The target was a type II toxin-antitoxin system MqsR family toxin from Leptospira, or possibly one domain of it: MAPTYSLEKIKKLIRENKCGMTVSATKDAFEYFTLNQDEAIEEVLDLKKENFKKTMPSKQVVGLFQDVYKKSISGKDAYIKLQISKKGDAVIISFHDYT

The starting binder was a nanobody (VHH), numbered here sequentially along its chain: QVQLQESGGGSVQAGGSLKLSCAASGRTSSINGMGWFRQAPGQDREFVATISRGGSTYYADSVKGRFTISRDNAKNTGYLQMNSLKPEDTAVYYCAAGLLDDLISERLYDYWGQGTQVTVSS

A model of the two together, with the target as the first chain:
Amino acid sequence: MAPTYSLEKIKKLIRENKCGMTVSATKDAFEYFTLNQDEAIEEVLDLKKENFKKTMPSKQVVGLFQDVYKKSISGKDAYIKLQISKKGDAVIISFHDYT
Amino acid sequence: QVQLQESGGGSVQAGGSLKLSCAASGRTSSINGMGWFRQAPGQDREFVATISRGGSTYYADSVKGRFTISRDNAKNTGYLQMNSLKPEDTAVYYCAAGLLDDLISERLYDYWGQGTQVTVSS
């Protein structure tokens, strides 16, 4: 199964500063992985296609989908959920432990 | 399409209080996150507070403990209670609403009000 969004498009948006993280993703990245926002964004920039796990529908915005990636960070697996908003910005929706 | 209209701004002495309101109209059922931002002259717009549809809140460190964000989903209205105001709180305050919840970054909000001036005198 392929992701809803091209990972390269996500990375392009991030490099153009057309991106953001949710409050919960920001807090979880620090809590579980000791990453600040810039460091968490760098981990997203380092994602590979092979990290893709699944796509799932947004519970908040009908018709939008979200892509889940799994990546090992400091020996712990991270659950990273990404979306492109209707405005065209990359959004890091979740960044918590993969358990 | 959603329209946001702020109200409740004005002038107050340091230590005083103001309550801002943000009335949403239009296709308001699509709104999830609501937030407040502010912009002082010559500065970038900065995040103040956000509230989810379910009522979870988050505040900038500079206002934590002094400001309270709330919302009435039935009235499609958000509020910002501002207590213990300081001259540094002087700014134009903007209401914002998004299709997503849980938003800090201004660029992720979809709808914006025109702003209301808050002036805090020494």

The site comprised the target's strand at Cys19 to Met21, the helix beginning at Val23, strand residues Asp89, Val91 and Ile93, and loops bearing Gln60 and Lys87. The nanobody engaged it mainly through CDR3, which supplied every mutated position except Asn32 in CDR1 and Tyr58 in CDR2. All structures and binding outcomes here were computational predictions, not measurements. Each mutant was built on, and compared with, the best design so far, called the baseline.

The first mutation, Ser105Val, replaced a serine that only grazed the target's Cys19, Gly20 and Met21. In simulations of the complex, the mutant was predicted to bind more favorably than the starting design, and it became the baseline. Valine rested against Gly20. Glycine leaves a strand's surface exposed, and a branched nonpolar side chain probably covered it better.

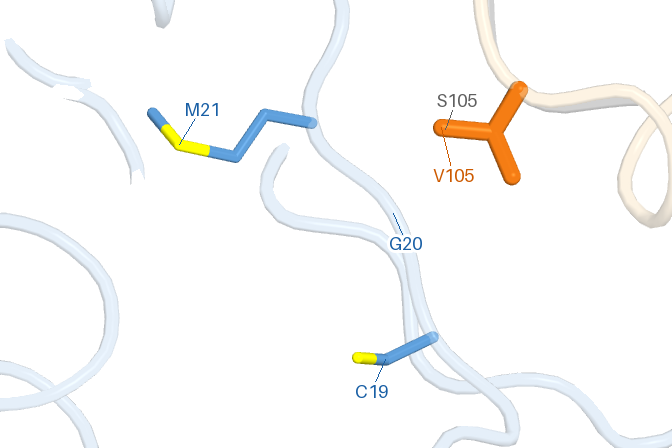
Ser105Val beside target Cys19, Gly20 and Met21, with the old side chain gray, the new one orange and target residues blue. Each close-up shows one of several predicted models, with close polar atoms joined by dashes; some don't hold up in repeat predictions, and the text doesn't count them.

In Leu100Phe/Asp101Glu, the original leucine touched the target's Val91, while the aspartate lay against target Gln60 and hydrogen-bonded to it through both backbone and side chain. Per the model, binding moved sharply downward. Phenylalanine met the target's Val61, Leu64 and Gln83 instead, and glutamate kept only the side-chain bond. The two larger residues may have displaced the loop, although their effects could not be separated.

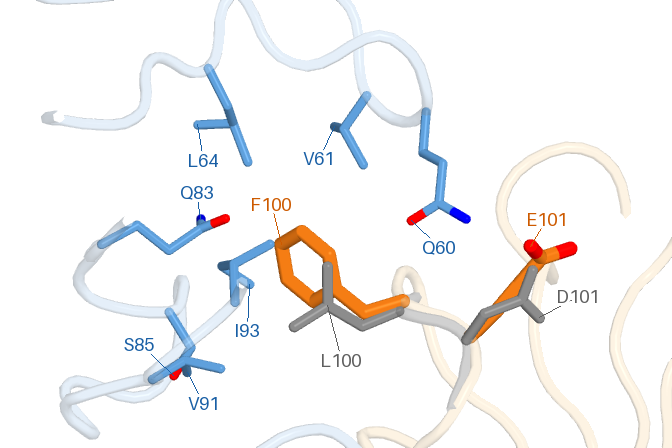
Leu100Phe/Asp101Glu with target Gln60, Val61, Leu64, Gln83 and Val91.

Ile104Leu altered a residue lying against the target's Val23. Affinity was expected to stay about the same, and isoleucine was retained. Leucine brushed target Met21, Val23 and Thr26, and the binder's Asp101 lost its side-chain bond to Gln60. Neither that bond nor the branching at position 104 seemed critical.

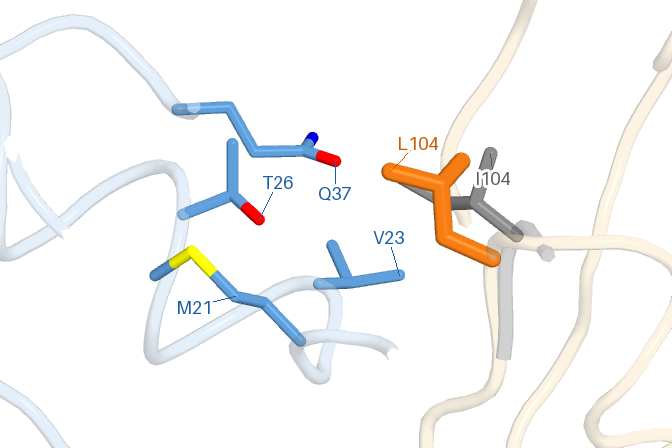
Ile104Leu with target Met21, Val23, Thr26 and Gln37.

Gly98Ala/Glu106Ala changed two residues that had no steady contact with the target. Predicted binding came out stronger, and both mutations entered the baseline. Neither alanine made steady contact either, but the binder's Leu99 gained target Val61 and Leu100 gained Ile93, while Ile104 loosened from Val23 and Leu108 from Val91. The benefit was presumably indirect, perhaps from a stiffer loop or the removal of a charge.

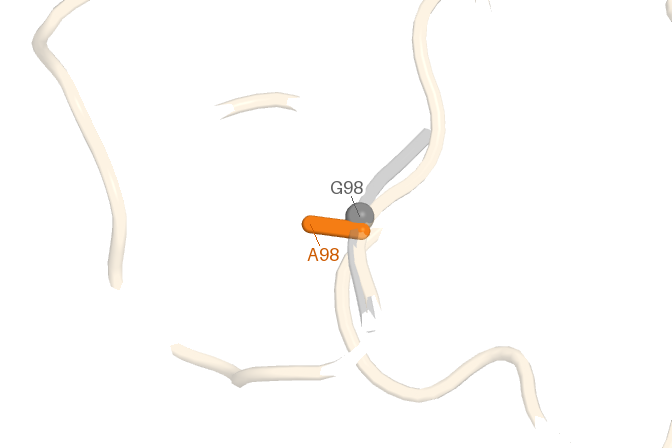
Gly98Ala, with no target residue close enough to be drawn.

In Leu99Arg/Asp102Asn, the leucine had touched the target's Val61 and Lys86. The aspartate had lain against target Thr22 and Val23, sharing a backbone-to-backbone hydrogen bond with the latter. The computed result was a large loss relative to the baseline. The mutant could not be placed reliably, so no contacts explained this. Arginine near Lys86, or the loss of a negative charge at the start of the helix, could have contributed.

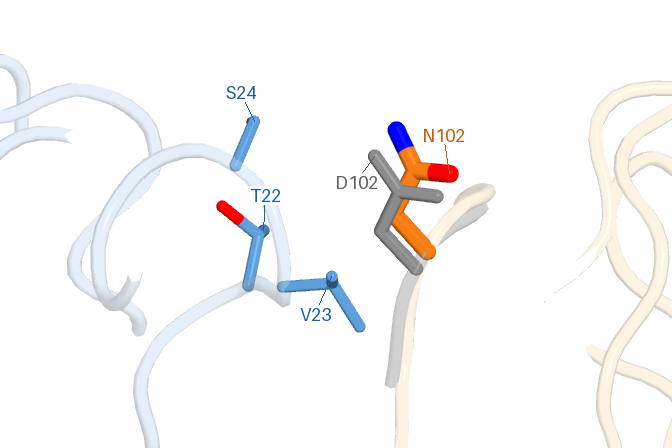
Asp102Asn with target Thr22, Val23 and Ser24.

Asp101His/Arg107Pro replaced the aspartate bonded to target Gln60 and an arginine with several partners. Arg107 lay against the target's Lys18, formed a salt bridge with Asp89 and made a backbone hydrogen bond to Lys87. The mutant was predicted to bind far less favorably than the baseline. No dependable structure emerged. Proline can form no salt bridge and constrains the backbone, but histidine may have shared the blame.

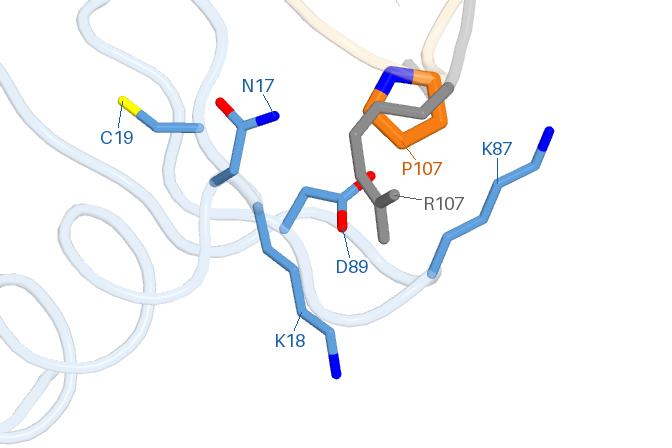
Arg107Pro with target Lys18, Lys87 and Asp89.

Tyr58Leu/Asp101Leu exchanged the CDR2 ring resting on the target's Val23 and Lys27, along with the aspartate facing Gln60. Modelled binding fell steeply, and the nanobody's position was left uncertain. Leucine offers a smaller surface than tyrosine and lacks aspartate's polar end, so either mutation might have been responsible.

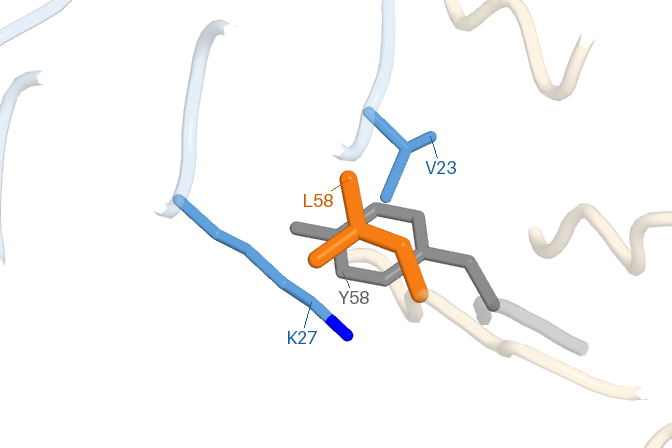
Tyr58Leu with target Val23 and Lys27.

Asn32Ser shortened the CDR1 residue that leaned on the target's Gln60. Affinity was predicted to decrease greatly. Serine formed a hydrogen bond to Gln60, but the binder's Asp101 lost its backbone bond to that same residue. Asparagine may have helped align the glutamine with CDR3, a role for which the new bond was apparently no substitute.

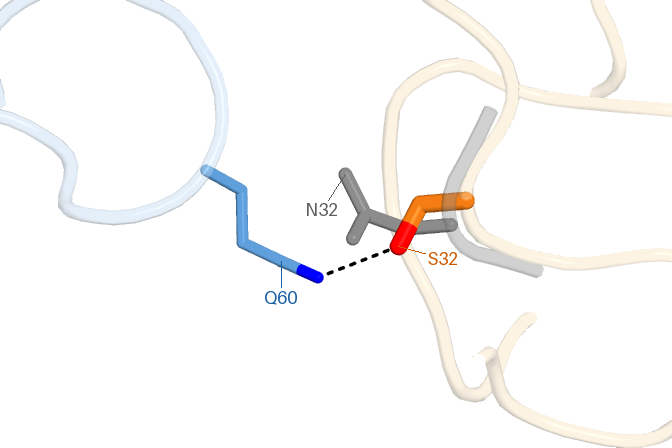
Asn32Ser with target Gln60.

Leu99Ile/Asp102Tyr revisited the leucine touching target Val61 and Lys86 and the aspartate beside Thr22 and Val23. Computed binding came out much weaker than the baseline's. Isoleucine kept only Val61, and tyrosine held Val23 but not Thr22. The binder's Leu103, Ile104 and Leu108 gained contacts, yet Asp101 again lost its backbone bond to Gln60. The extra nonpolar contact evidently did not compensate for the disturbance.

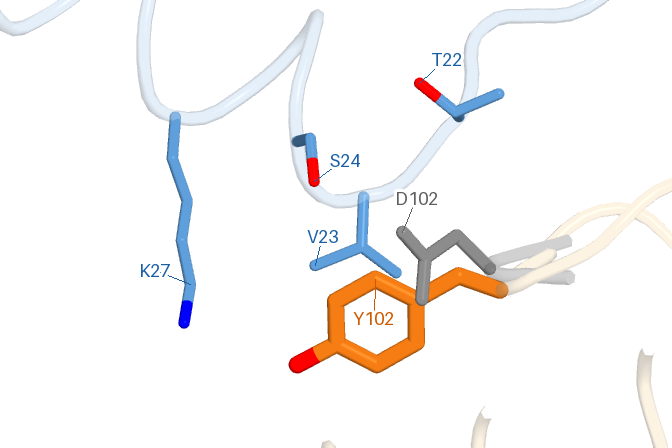
Asp102Tyr with target Thr22, Val23, Ser24 and Lys27.

Arg107Gln removed the charge from the residue engaging the target's Lys18, Lys87 and Asp89. The predicted result was a large loss. Glutamine preserved the backbone bond to Lys87 and hydrogen-bonded to Asp89, but the salt bridge and the Lys18 contact disappeared, as did the binder's Leu100 contact with Ile93. This single mutation suggested that arginine's charge, its reach or both mattered.

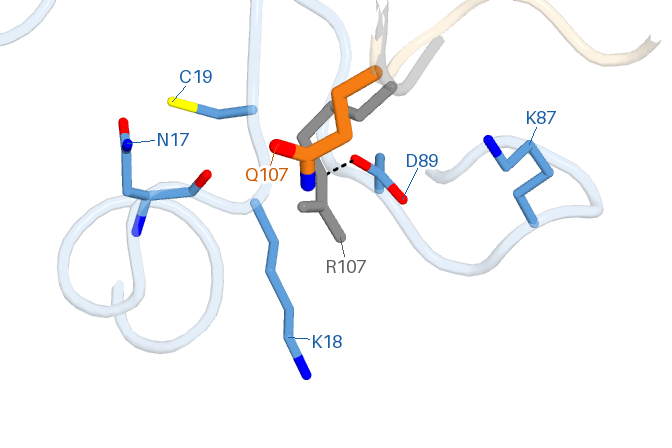
Arg107Gln with target Lys18, Lys87 and Asp89.

Leu99Lys/Ile104Trp replaced the leucine on target Val61 and Lys86 and an isoleucine that by now only skimmed Val23. In simulations, the mutant was predicted to bind about as favorably as the baseline, and it was not adopted. Lysine made only glancing contact, whereas tryptophan lay on Val23 and hydrogen-bonded to the backbone of target Met21. Around Gln60, the binder's Asn32 contact and Asp101 side-chain bond lapsed, but the backbone bond survived. Gains and losses may have cancelled, and position 104 appeared to have room for bulk.

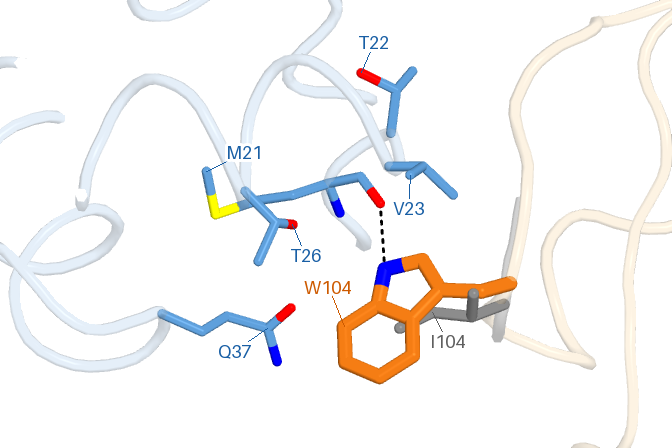
Ile104Trp with target Met21, Thr22, Val23 and Thr26.

Ile104Leu/Tyr109Glu changed the isoleucine near target Val23 and a tyrosine whose backbone bonded to target Lys87. Per the model, binding dropped sharply, and no trustworthy arrangement was found. Because Ile104Leu had been neutral on an earlier baseline, Tyr109Glu was the likelier cause. The aromatic ring may have supported the loop so that its backbone could meet Lys87.

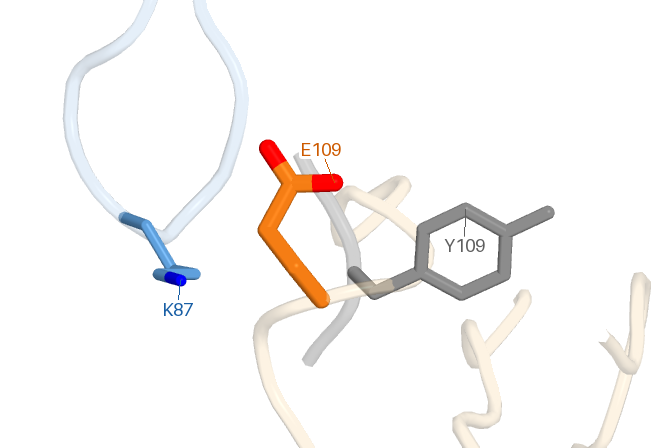
Tyr109Glu, laid onto the baseline's pose, with target Lys87.

Asp101Glu/Asp102Ser altered the adjacent aspartates that engaged target Gln60 on one side and Thr22 and Val23 on the other. Affinity was expected to decrease greatly. Glutamate abandoned Gln60 and bonded to target Thr22 and Ser24, while serine kept the backbone bond to Val23. Despite some new contacts, the binder's Asn32 left Gln60, Leu99 left Lys86 and Arg107 left Lys18. The paired mutations seemed to have pulled the loop out of alignment.

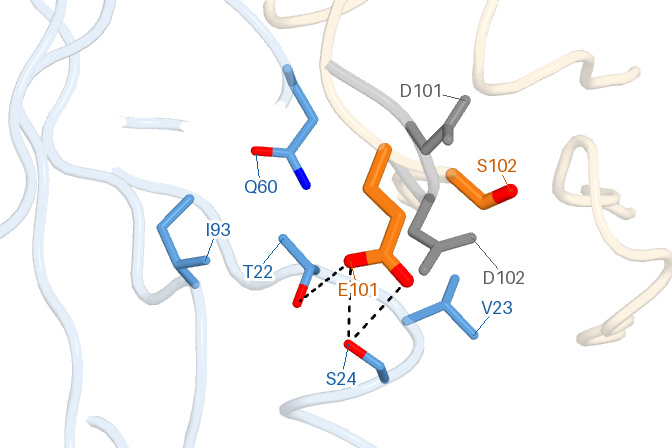
Asp101Glu/Asp102Ser with target Thr22, Val23, Ser24 and Gln60.

Asp102Lys reversed the charge of the residue lying against the target's Thr22 and Val23. Predicted binding came out weaker than the baseline's. Lysine retained the backbone bond to Val23 but lost the close fit against both residues, and the binder's Asp101 and Arg107 sat less snugly on Gln60 and Asp89. The amino-terminal end of a helix generally favors a short acidic side chain, which may explain why every mutant lacking Asp102 fared worse.

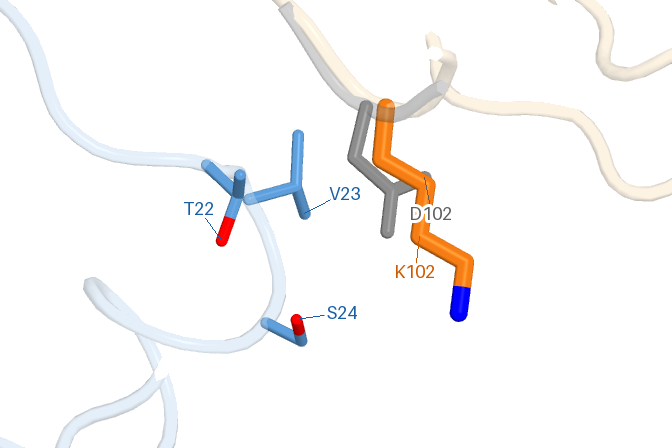
Asp102Lys with target Thr22, Val23 and Ser24.

Leu108Asn/Asp110Ser replaced a leucine resting on the target's Gly20 and Asp89 and an aspartate at the fringe of target Lys87. The computed result was a large loss, with no reliable placement of the binder. Asparagine would cover the strand surface less well, and serine would remove a negative charge near a lysine, but neither explanation was tested alone.

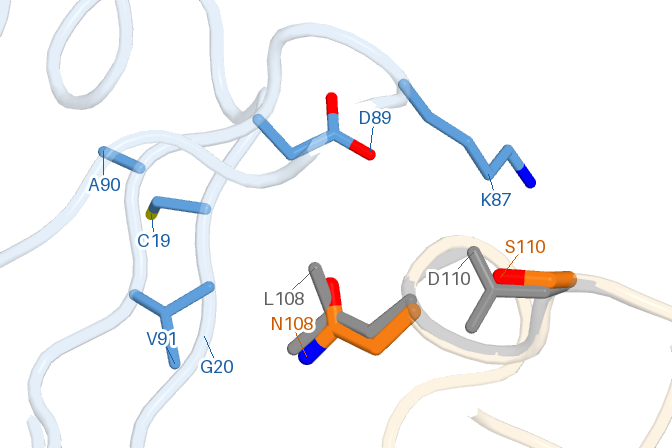
Leu108Asn/Asp110Ser, laid onto the baseline's pose, with target Gly20, Lys87, Asp89 and Val91.

Tyr58Glu/Asp110Tyr changed the ring on target Val23 and Lys27 and the aspartate near Lys87. The mutant was predicted to bind far less favorably than the baseline. Glutamate formed a salt bridge with Lys27, and the new tyrosine lay against Lys87 and bonded to target Ser85. However, the nanobody shifted, and both Arg107 and Tyr109 lost their backbone bonds to Lys87. The new interactions probably came at the expense of more valuable ones.

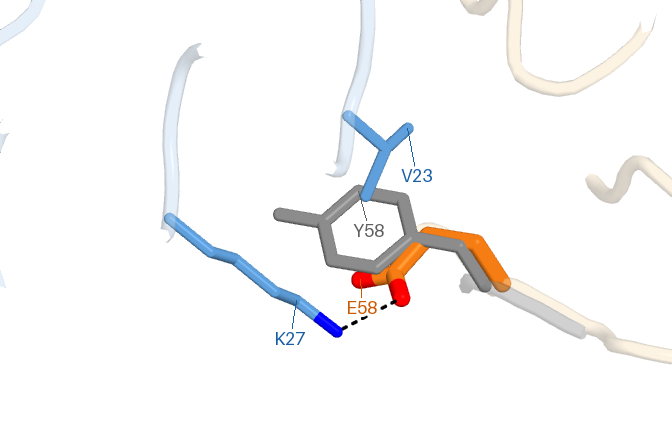
Tyr58Glu with target Val23 and Lys27.

Leu100Gln/Ile104Met replaced the leucine on the target's Val91 and Ile93 and the isoleucine skimming Val23. Modelled binding moved upward, and this mutant became the baseline. Glutamine hydrogen-bonded to target Gln60, and methionine lay across Val23 and Thr26. The binder's Leu108 regained Val91, while Leu99 left Lys86. A further polar link to Gln60 and a flexible side chain on the helix were both plausible benefits, though neither was isolated.

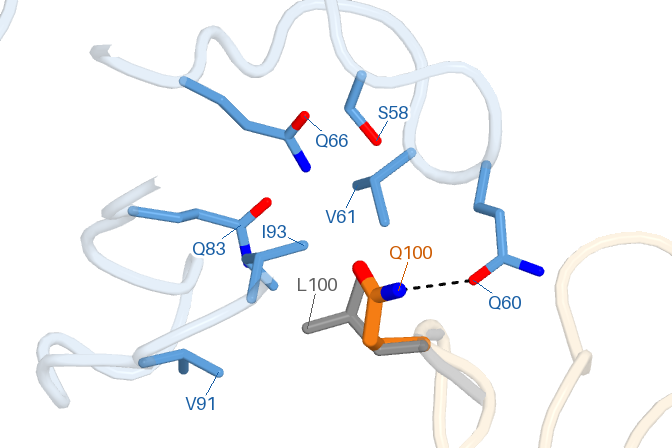
Leu100Gln with target Gln60, Val61, Val91 and Ile93.

The best design overall carried Gly98Ala/Leu100Gln/Ile104Met/Ser105Val/Glu106Ala and was predicted to bind far better than the start, with a confidently modelled interface: QVQLQESGGGSVQAGGSLKLSCAASGRTSSINGMGWFRQAPGQDREFVATISRGGSTYYADSVKGRFTISRDNAKNTGYLQMNSLKPEDTAVYYCAAALQDDLMVARLYDYWGQGTQVTVSS

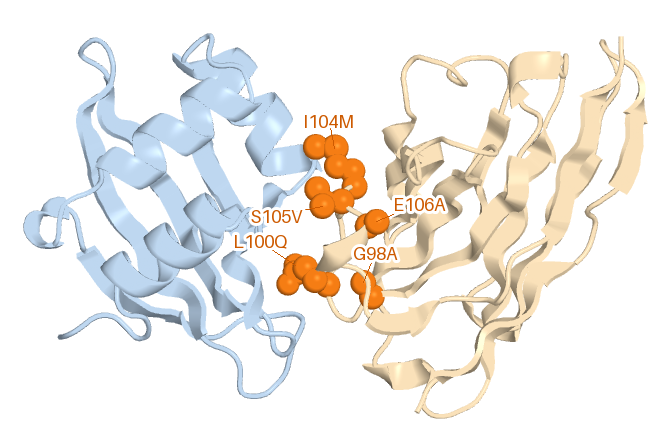
The final complex, with the target pale blue, the binder pale orange and the side chains that differ from the start as orange spheres.

The predictions favored a binder that held three parts of this target together. At the target's Gln60, they favored Asn32 beside a short, acidic Asp101, whose backbone bond appeared more important than its side-chain bond. At the start of the target's helix, they favored Asp102, which in the final design bonded to both Val23 and Ser24, with the aromatic Tyr58 against Val23 and Lys27. At the target's Asp89 and Lys87, they favored the long, positive Arg107 and the backbone bonds from Arg107 and Tyr109.

Around these anchors, the preferred design placed nonpolar Val105 and Leu108 over the target's Gly20 and Val91. It also paired polar Gln100 with Met104, at a position tolerant of several hydrophobic shapes, and had alanines at 98 and 106. The changes to avoid, by these predictions, were shortening Asn32, neutralizing Arg107, replacing either aspartate at 101 and 102, and gaining new contacts at the cost of the backbone bonds to Gln60 and Lys87.